Interviewer: What surface of the target does the binder cover?

Designer: A face of β-strands, mixing hydrophobic and polar side chains, and a short helix beside it. The target is a factor H binding protein-like C-terminal domain from Neisseria weixii, and the binder is a nanobody. All structures and binding effects here are computed, not measured.

Interviewer: I'll number each chain sequentially, without an antibody scheme.

The target is MSGSFQYKGVALSSNGQGVFNYHVDFAQKTGSGEITGLKEHGHITLHKAVITDKLDSTLFQGITSKPMAGIEGKATGSNLDCNPVYRLGFFGPKAEEIAGHIEVRNQDPIHKHTYTTHPIGFSGLRQ

The starting nanobody is DVQLVESGGGLVQPGGSLRLSCAASESIPGYNPMAWYRQGPGEQRELVAVIIGERITLYADSVKGRFTISRDNAKNMVYLLMSNLRPEDTAVYYCNRQGRGPWGQGTQVTVSS

Here is the predicted structure of the unmutated complex.
Amino acid sequence: MSGSFQYKGVALSSNGQGVFNYHVDFAQKTGSGEITGLKEHGHITLHKAVITDKLDSTLFQGITSKPMAGIEGKATGSNLDCNPVYRLGFFGPKAEEIAGHIEVRNQDPIHKHTYTTHPIGFSGLRQ
Amino acid sequence: DVQLVESGGGLVQPGGSLRLSCAASESIPGYNPMAWYRQGPGEQRELVAVIIGERITLYADSVKGRFTISRDNAKNMVYLLMSNLRPEDTAVYYCNRQGRGPWGQGTQVTVSS
């Protein structure tokens, strides 16, 4: 794959639906994007990160794990504690789709071994 | 494009259960995202559930804990198991690849006593 492409689609949280936008530059092997419209999180920035062929596929496939092409990067926004990591994979023979999630984990300040998890999932189609 | 046909809807009492099915005209690779949407009378179509690959599932708050999305790639099927149904779940339900058109006819779910 060469060239740069925009991907657009939706993001879903436990409280609503937003808009996912992501740019991939296959020549530079980088991607970045944003999620907007999730009321509890405001404008989420999906910070620039590099394409890897060693993404852990258990994020997308059940028990069996093998490396896959994807991006792992930092996400920032309202109520996204500890600068969580976003992860996405490339899907389809021409990378026509991307999909992934942010797994927000907040340690309970009173019960230090207890976490709350608020997944934010997203998917997009190449424009 | 893959054609998607919804089935399994019907009339059910509050608290009841239904399993909706989404049959694909072609093989859908297991990593491709699939989703269920619904549209009630006079309402906009809303996202209900998403499955990404085999493991990542996402639900609208209104159905979380009551609905389960799953897929069977060997049969080219996506399912929505709905339990503890409420009158506000009454809608036409659609499956789709991330909201991409064209939409199918959907399957009507009516929750009424």

I'm worried L58Y might wreck binding. Should I be?

Designer: Yes, binding is predicted to worsen. The binder's L58, in CDR2, rests against target L12, P119 and G121. With tyrosine, no reliable pose emerges; perhaps the ring is too bulky there.

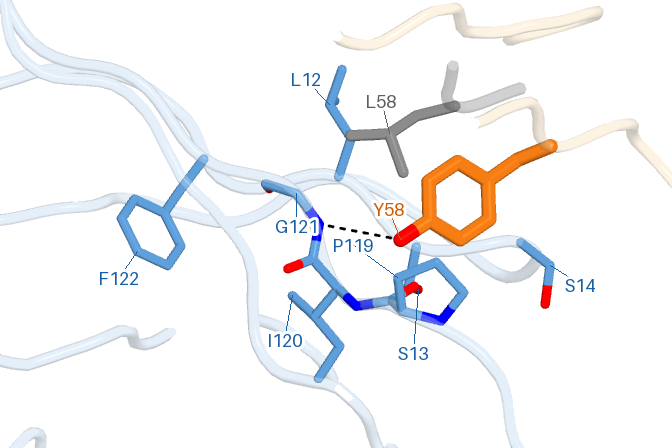
L58Y near target L12, P119 and G121, with the old side chain gray, the new orange and the target blue. Dashes in these pictures mark polar contacts in a single prediction; only those that persist from model to model count as bonds in the text.

Interviewer: Could you help me understand how P33F/I52L affects recognition?

Designer: Predicted recognition is essentially the same. In CDR1, F33 adds target V10 and L12 to proline's contact with S123. In CDR2, however, L52 gives up target F60, and binder E54 loses its backbone hydrogen bond to that residue. Gains and losses may cancel.

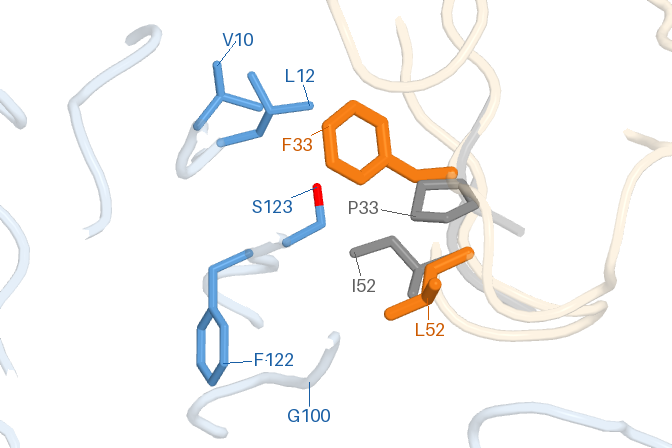
P33F/I52L near target V10, L12, G100 and S123.

Interviewer: Does L58H/R97K/R100F gain or lose affinity?

Designer: It loses predicted affinity, and its pose is uncertain. Besides replacing L58, it alters both CDR3 arginines that formed salt bridges with target E97. No single substitution can be blamed.

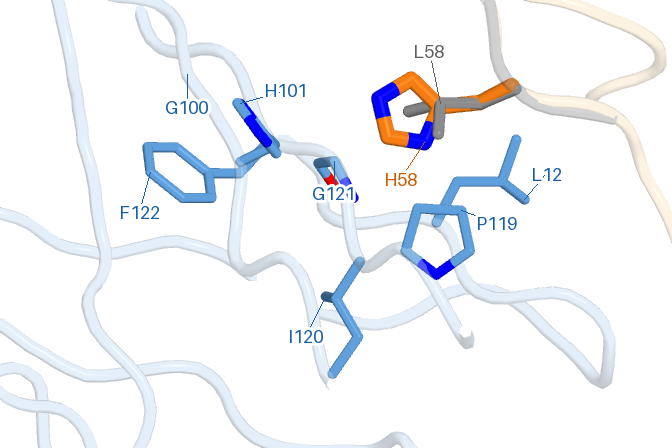
L58H overlaid on the earlier pose, near target L12, P119 and G121.

Interviewer: How would you describe the impact of N32A?

Designer: Negligible, the prediction suggests. N32, in CDR1, only grazes target F91 and E97, and alanine makes no lasting contact. We still keep the starting sequence as the working design.

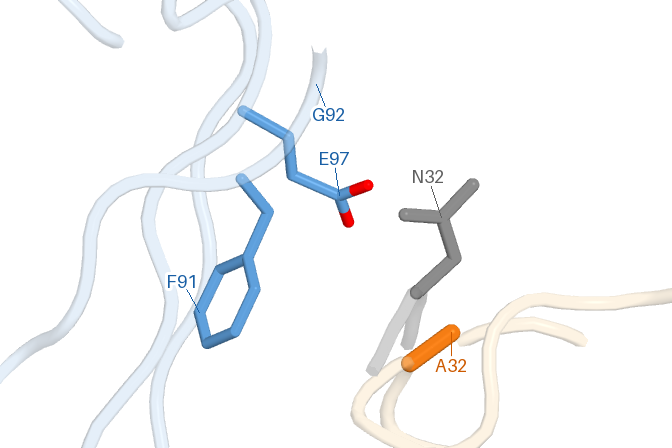
N32A near target F91, G92 and E97.

Interviewer: Would the N32D/L58Q mutant lose grip?

Designer: Yes, its modelled grip loosens, with no dependable pose. It puts an acid near target E97 and a polar amide at a hydrophobic contact; either could hurt.

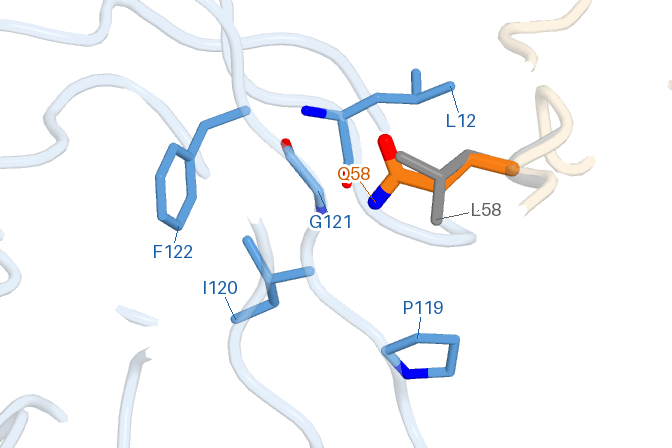
L58Q overlaid on the earlier pose, near target L12, P119 and G121.

Interviewer: Should I worry about N32I/I52S/L58V?

Designer: Yes, predicted binding is worse, and the placement is again unclear. Serine removes the hydrophobic bulk that I52 laid against target F60, a plausible cause, though three substitutions arrive together.

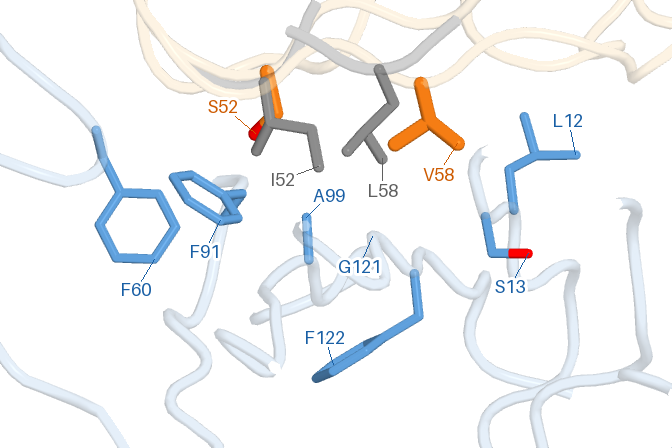
L58V and I52S near target L12, F60 and G121.

Interviewer: What does P29S/P33F/L58V do to recognition?

Designer: Recognition is predicted to improve, making this the working design. F33 lies against target V10, F122 and S123, and its backbone hydrogen-bonds to E97. V58 keeps target L12 and P119, trading G121 for S13. Position 29 has no stable contact before or after, and binder R100 loses its salt bridge. The phenylalanine's broader packing may help, but the credit is shared.

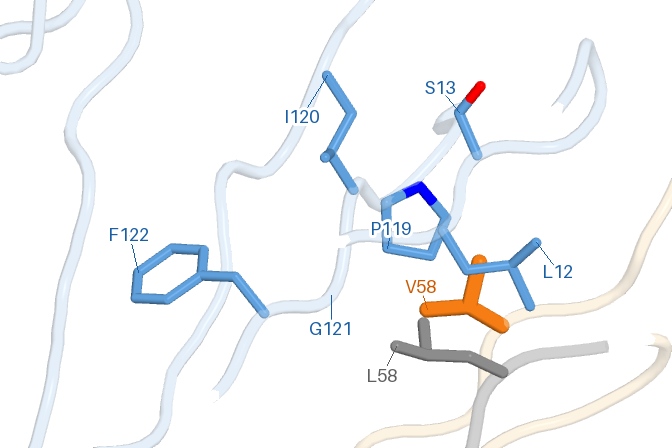
L58V near target L12, S13 and P119.

Interviewer: On that background, does N32A gain or lose affinity?

Designer: It gains predicted affinity, and we keep it. Where asparagine just brushed target E97, alanine touches F91 and E97 and makes a backbone hydrogen bond to E97. The smaller side chain may let the loop settle closer. This substitution was neutral earlier, so its surroundings evidently matter.

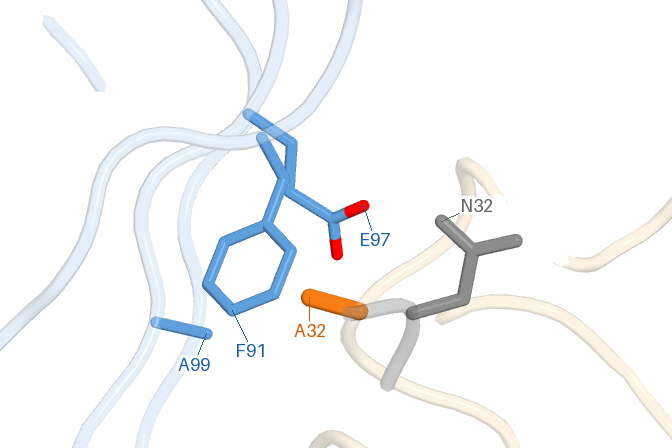
N32A near target F91, E97 and A99.

Interviewer: What's the impact of A32K/Y59K?

Designer: Strongly negative, by prediction. K32 keeps target F91 and the backbone bond, but forms no salt bridge with E97. Position 59, in CDR2, stays marginal. Binder R55 and I56 both lose packing against target F60, which may contribute.

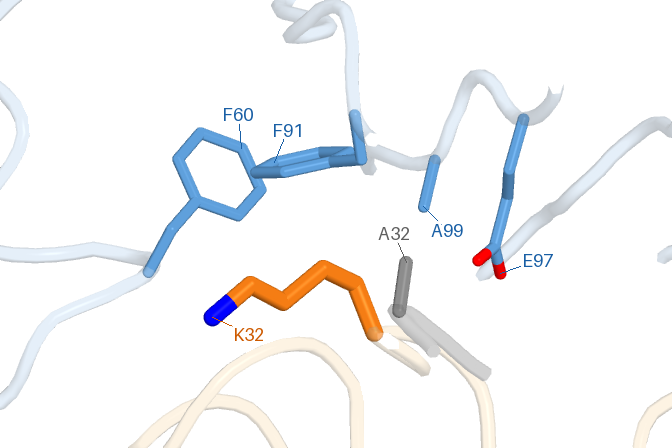
A32K near target F60, F91 and E97.

Interviewer: Would I56V loosen the grip?

Designer: Yes, in the model. I56, in CDR2, spans target L59, F60 and H101; valine retains only H101. One carbon shorter, it apparently cannot reach the helix.

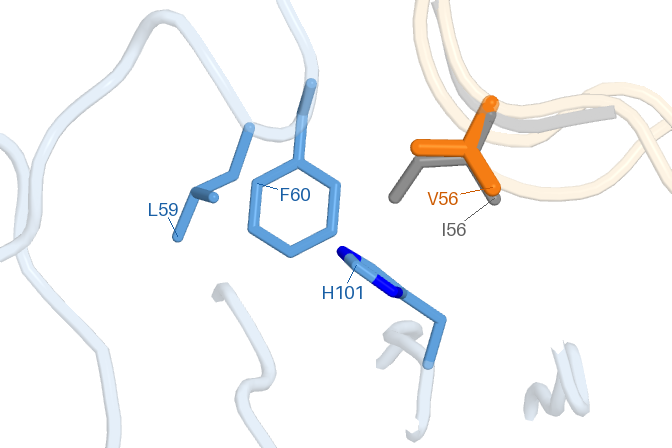
I56V near target L59, F60 and H101.

Interviewer: Could A32F damage binding?

Designer: Yes, binding is expected to worsen. The ring reaches target F60 and Q61 as well as F91, but the backbone bond to E97 disappears. Extra bulk seems a poor exchange for a close backbone approach.

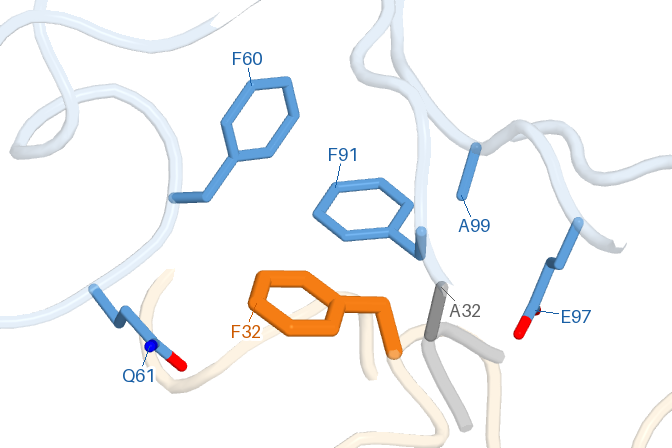
A32F near target F60, Q61, F91 and E97.

Interviewer: Help me understand how F33Y affects recognition.

Designer: Predicted recognition suffers badly. Tyrosine keeps target V10 and S123 but loses F122 and the backbone bond to E97. The added hydroxyl probably doesn't fit and shifts the residue.

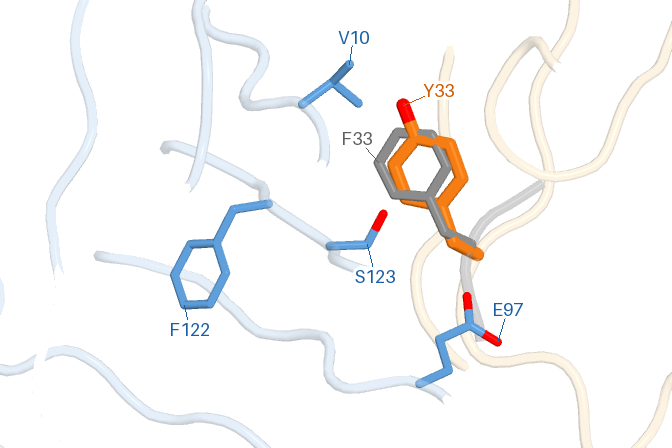
F33Y near target V10, E97, F122 and S123.

Interviewer: Tell me whether A32N/F33R/I52L gains or loses affinity.

Designer: It loses much of its predicted affinity, with no trustworthy pose. It replaces both CDR1 residues bonded to target E97, puts a charge beside V10, and reshapes the side chain touching F60, A99 and G121. Those effects can't be separated.

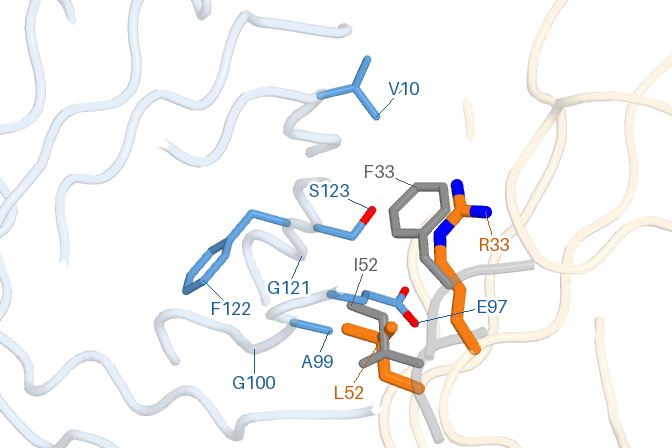
I52L and F33R near target V10, E97, A99 and G121.

Interviewer: How would you describe the effect of V58E?

Designer: Very negative, most likely. In the model, glutamate gains a hydrogen bond to the target's S14 backbone but loses P119. That bond probably can't repay the cost of holding a charge against target L12.

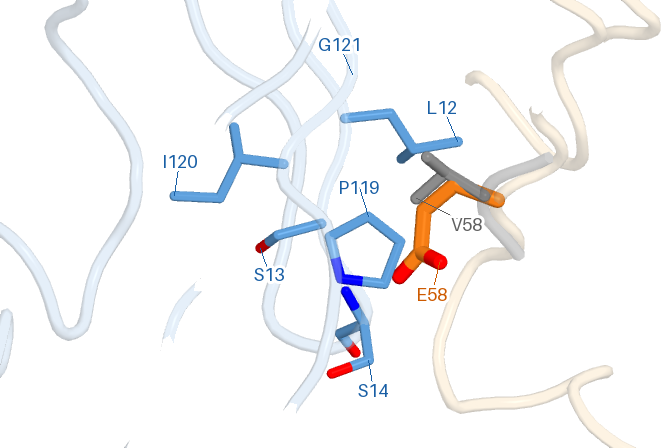
V58E near target L12, S13, S14 and P119.

Interviewer: If V50L/I56T were made, would it lose grip?

Designer: Yes, its predicted grip loosens greatly. Position 50, in CDR2, touches target L12 either way. T56 keeps H101 but swaps packing on target L59 and F60 for a hydrogen bond to L59's backbone. That echoes I56V, though V50L may contribute, and binder F33 also loses contacts.

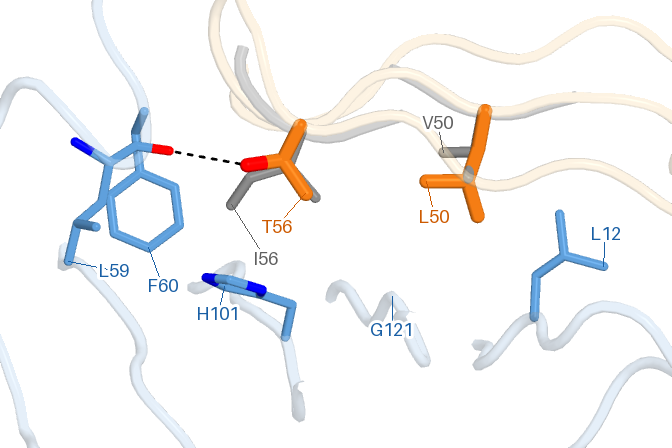
I56T and V50L near target L12, L59, F60 and H101.

Interviewer: Should Y31I/Q98N concern me?

Designer: No, it's predicted to enhance binding, and becomes the working design. Position 31, in CDR1, only skims target E97 with either residue. N98, in CDR3, keeps target L125 but loses glutamine's hydrogen bond and packing with S123. The contacts don't explain the gain.

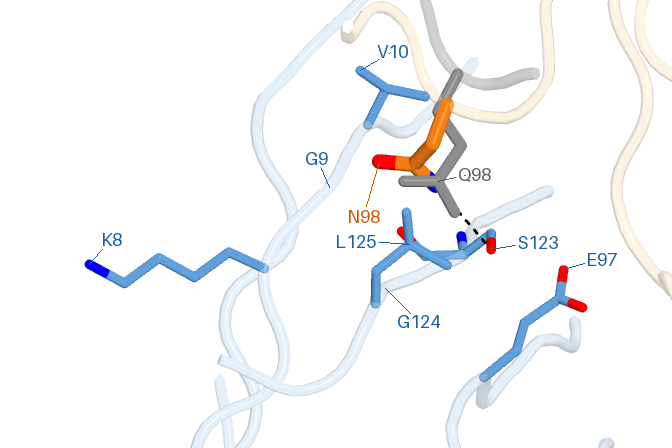
Q98N near target S123, G124 and L125.

Interviewer: And how does A32N/V58G affect recognition?

Designer: Modelled recognition falls sharply, and no convincing pose remains. Asparagine undoes the helpful alanine, while glycine removes the side chain covering target L12, S13 and P119. Both probably cost something.

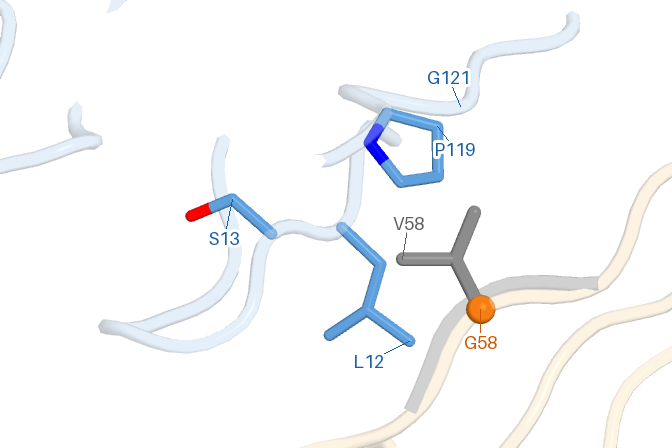
V58G overlaid on the earlier pose, near target L12, S13 and P119.

Interviewer: Does V58I/N98L gain or lose affinity?

Designer: It loses a great deal of predicted affinity. I58 adds target G121 to valine's contacts, and L98 still meets L125. Elsewhere, the binder's framework L47 loses target Q17, and R55 loses its backbone bond with target F60. The binder may be slightly displaced, by either substitution.

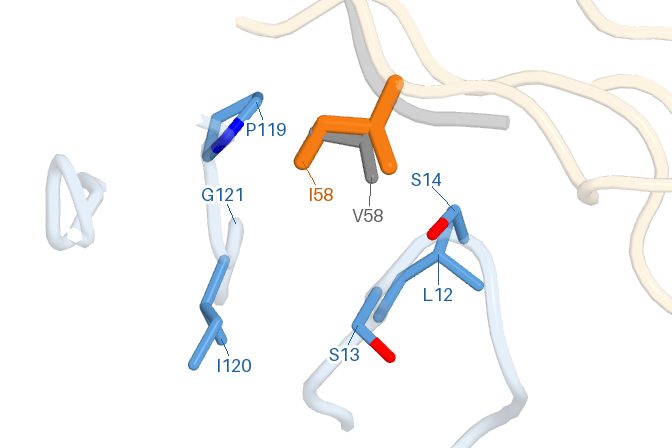
V58I near target L12, S13, P119 and G121.

Interviewer: Which design comes out best overall?

Designer: The one carrying P29S/Y31I/N32A/P33F/L58V/Q98N. Its predicted binding is far better than the start's, and its interface is confidently modelled.

Its sequence is DVQLVESGGGLVQPGGSLRLSCAASESISGIAFMAWYRQGPGEQRELVAVIIGERITVYADSVKGRFTISRDNAKNMVYLLMSNLRPEDTAVYYCNRNGRGPWGQGTQVTVSS

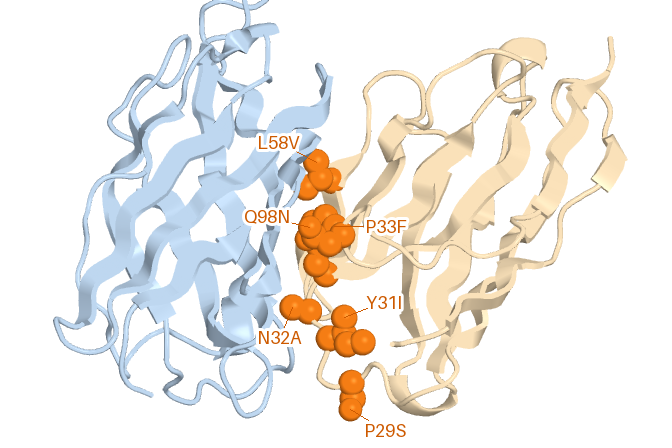
The final complex, with the target pale blue, the binder pale orange and side chains differing from the start as orange spheres.

Interviewer: So what does this target want from a binder?

Designer: The predictions favor closely fitted hydrophobic side chains supported by backbone hydrogen bonds. In CDR1, they favor alanine at 32 beside target F91 and phenylalanine at 33 over V10, F122 and S123, both backbones bonding to E97.

In CDR2, they favor isoleucines at 52 and 56 against target F60, though only 56 was changed alone, and a compact hydrophobic residue such as valine at 58. Binder L47, V50 and V58 together cover target L12, while E54 and R55 bond to the backbone around F60. In CDR3, R97 pairs with target E97, and N98 touches L125.

They disfavor a bulky ring at 32, tyrosine at 33, a shorter side chain at 56, and tyrosine or an acid at 58. An added contact is a poor guide when existing ones are lost to make room for it.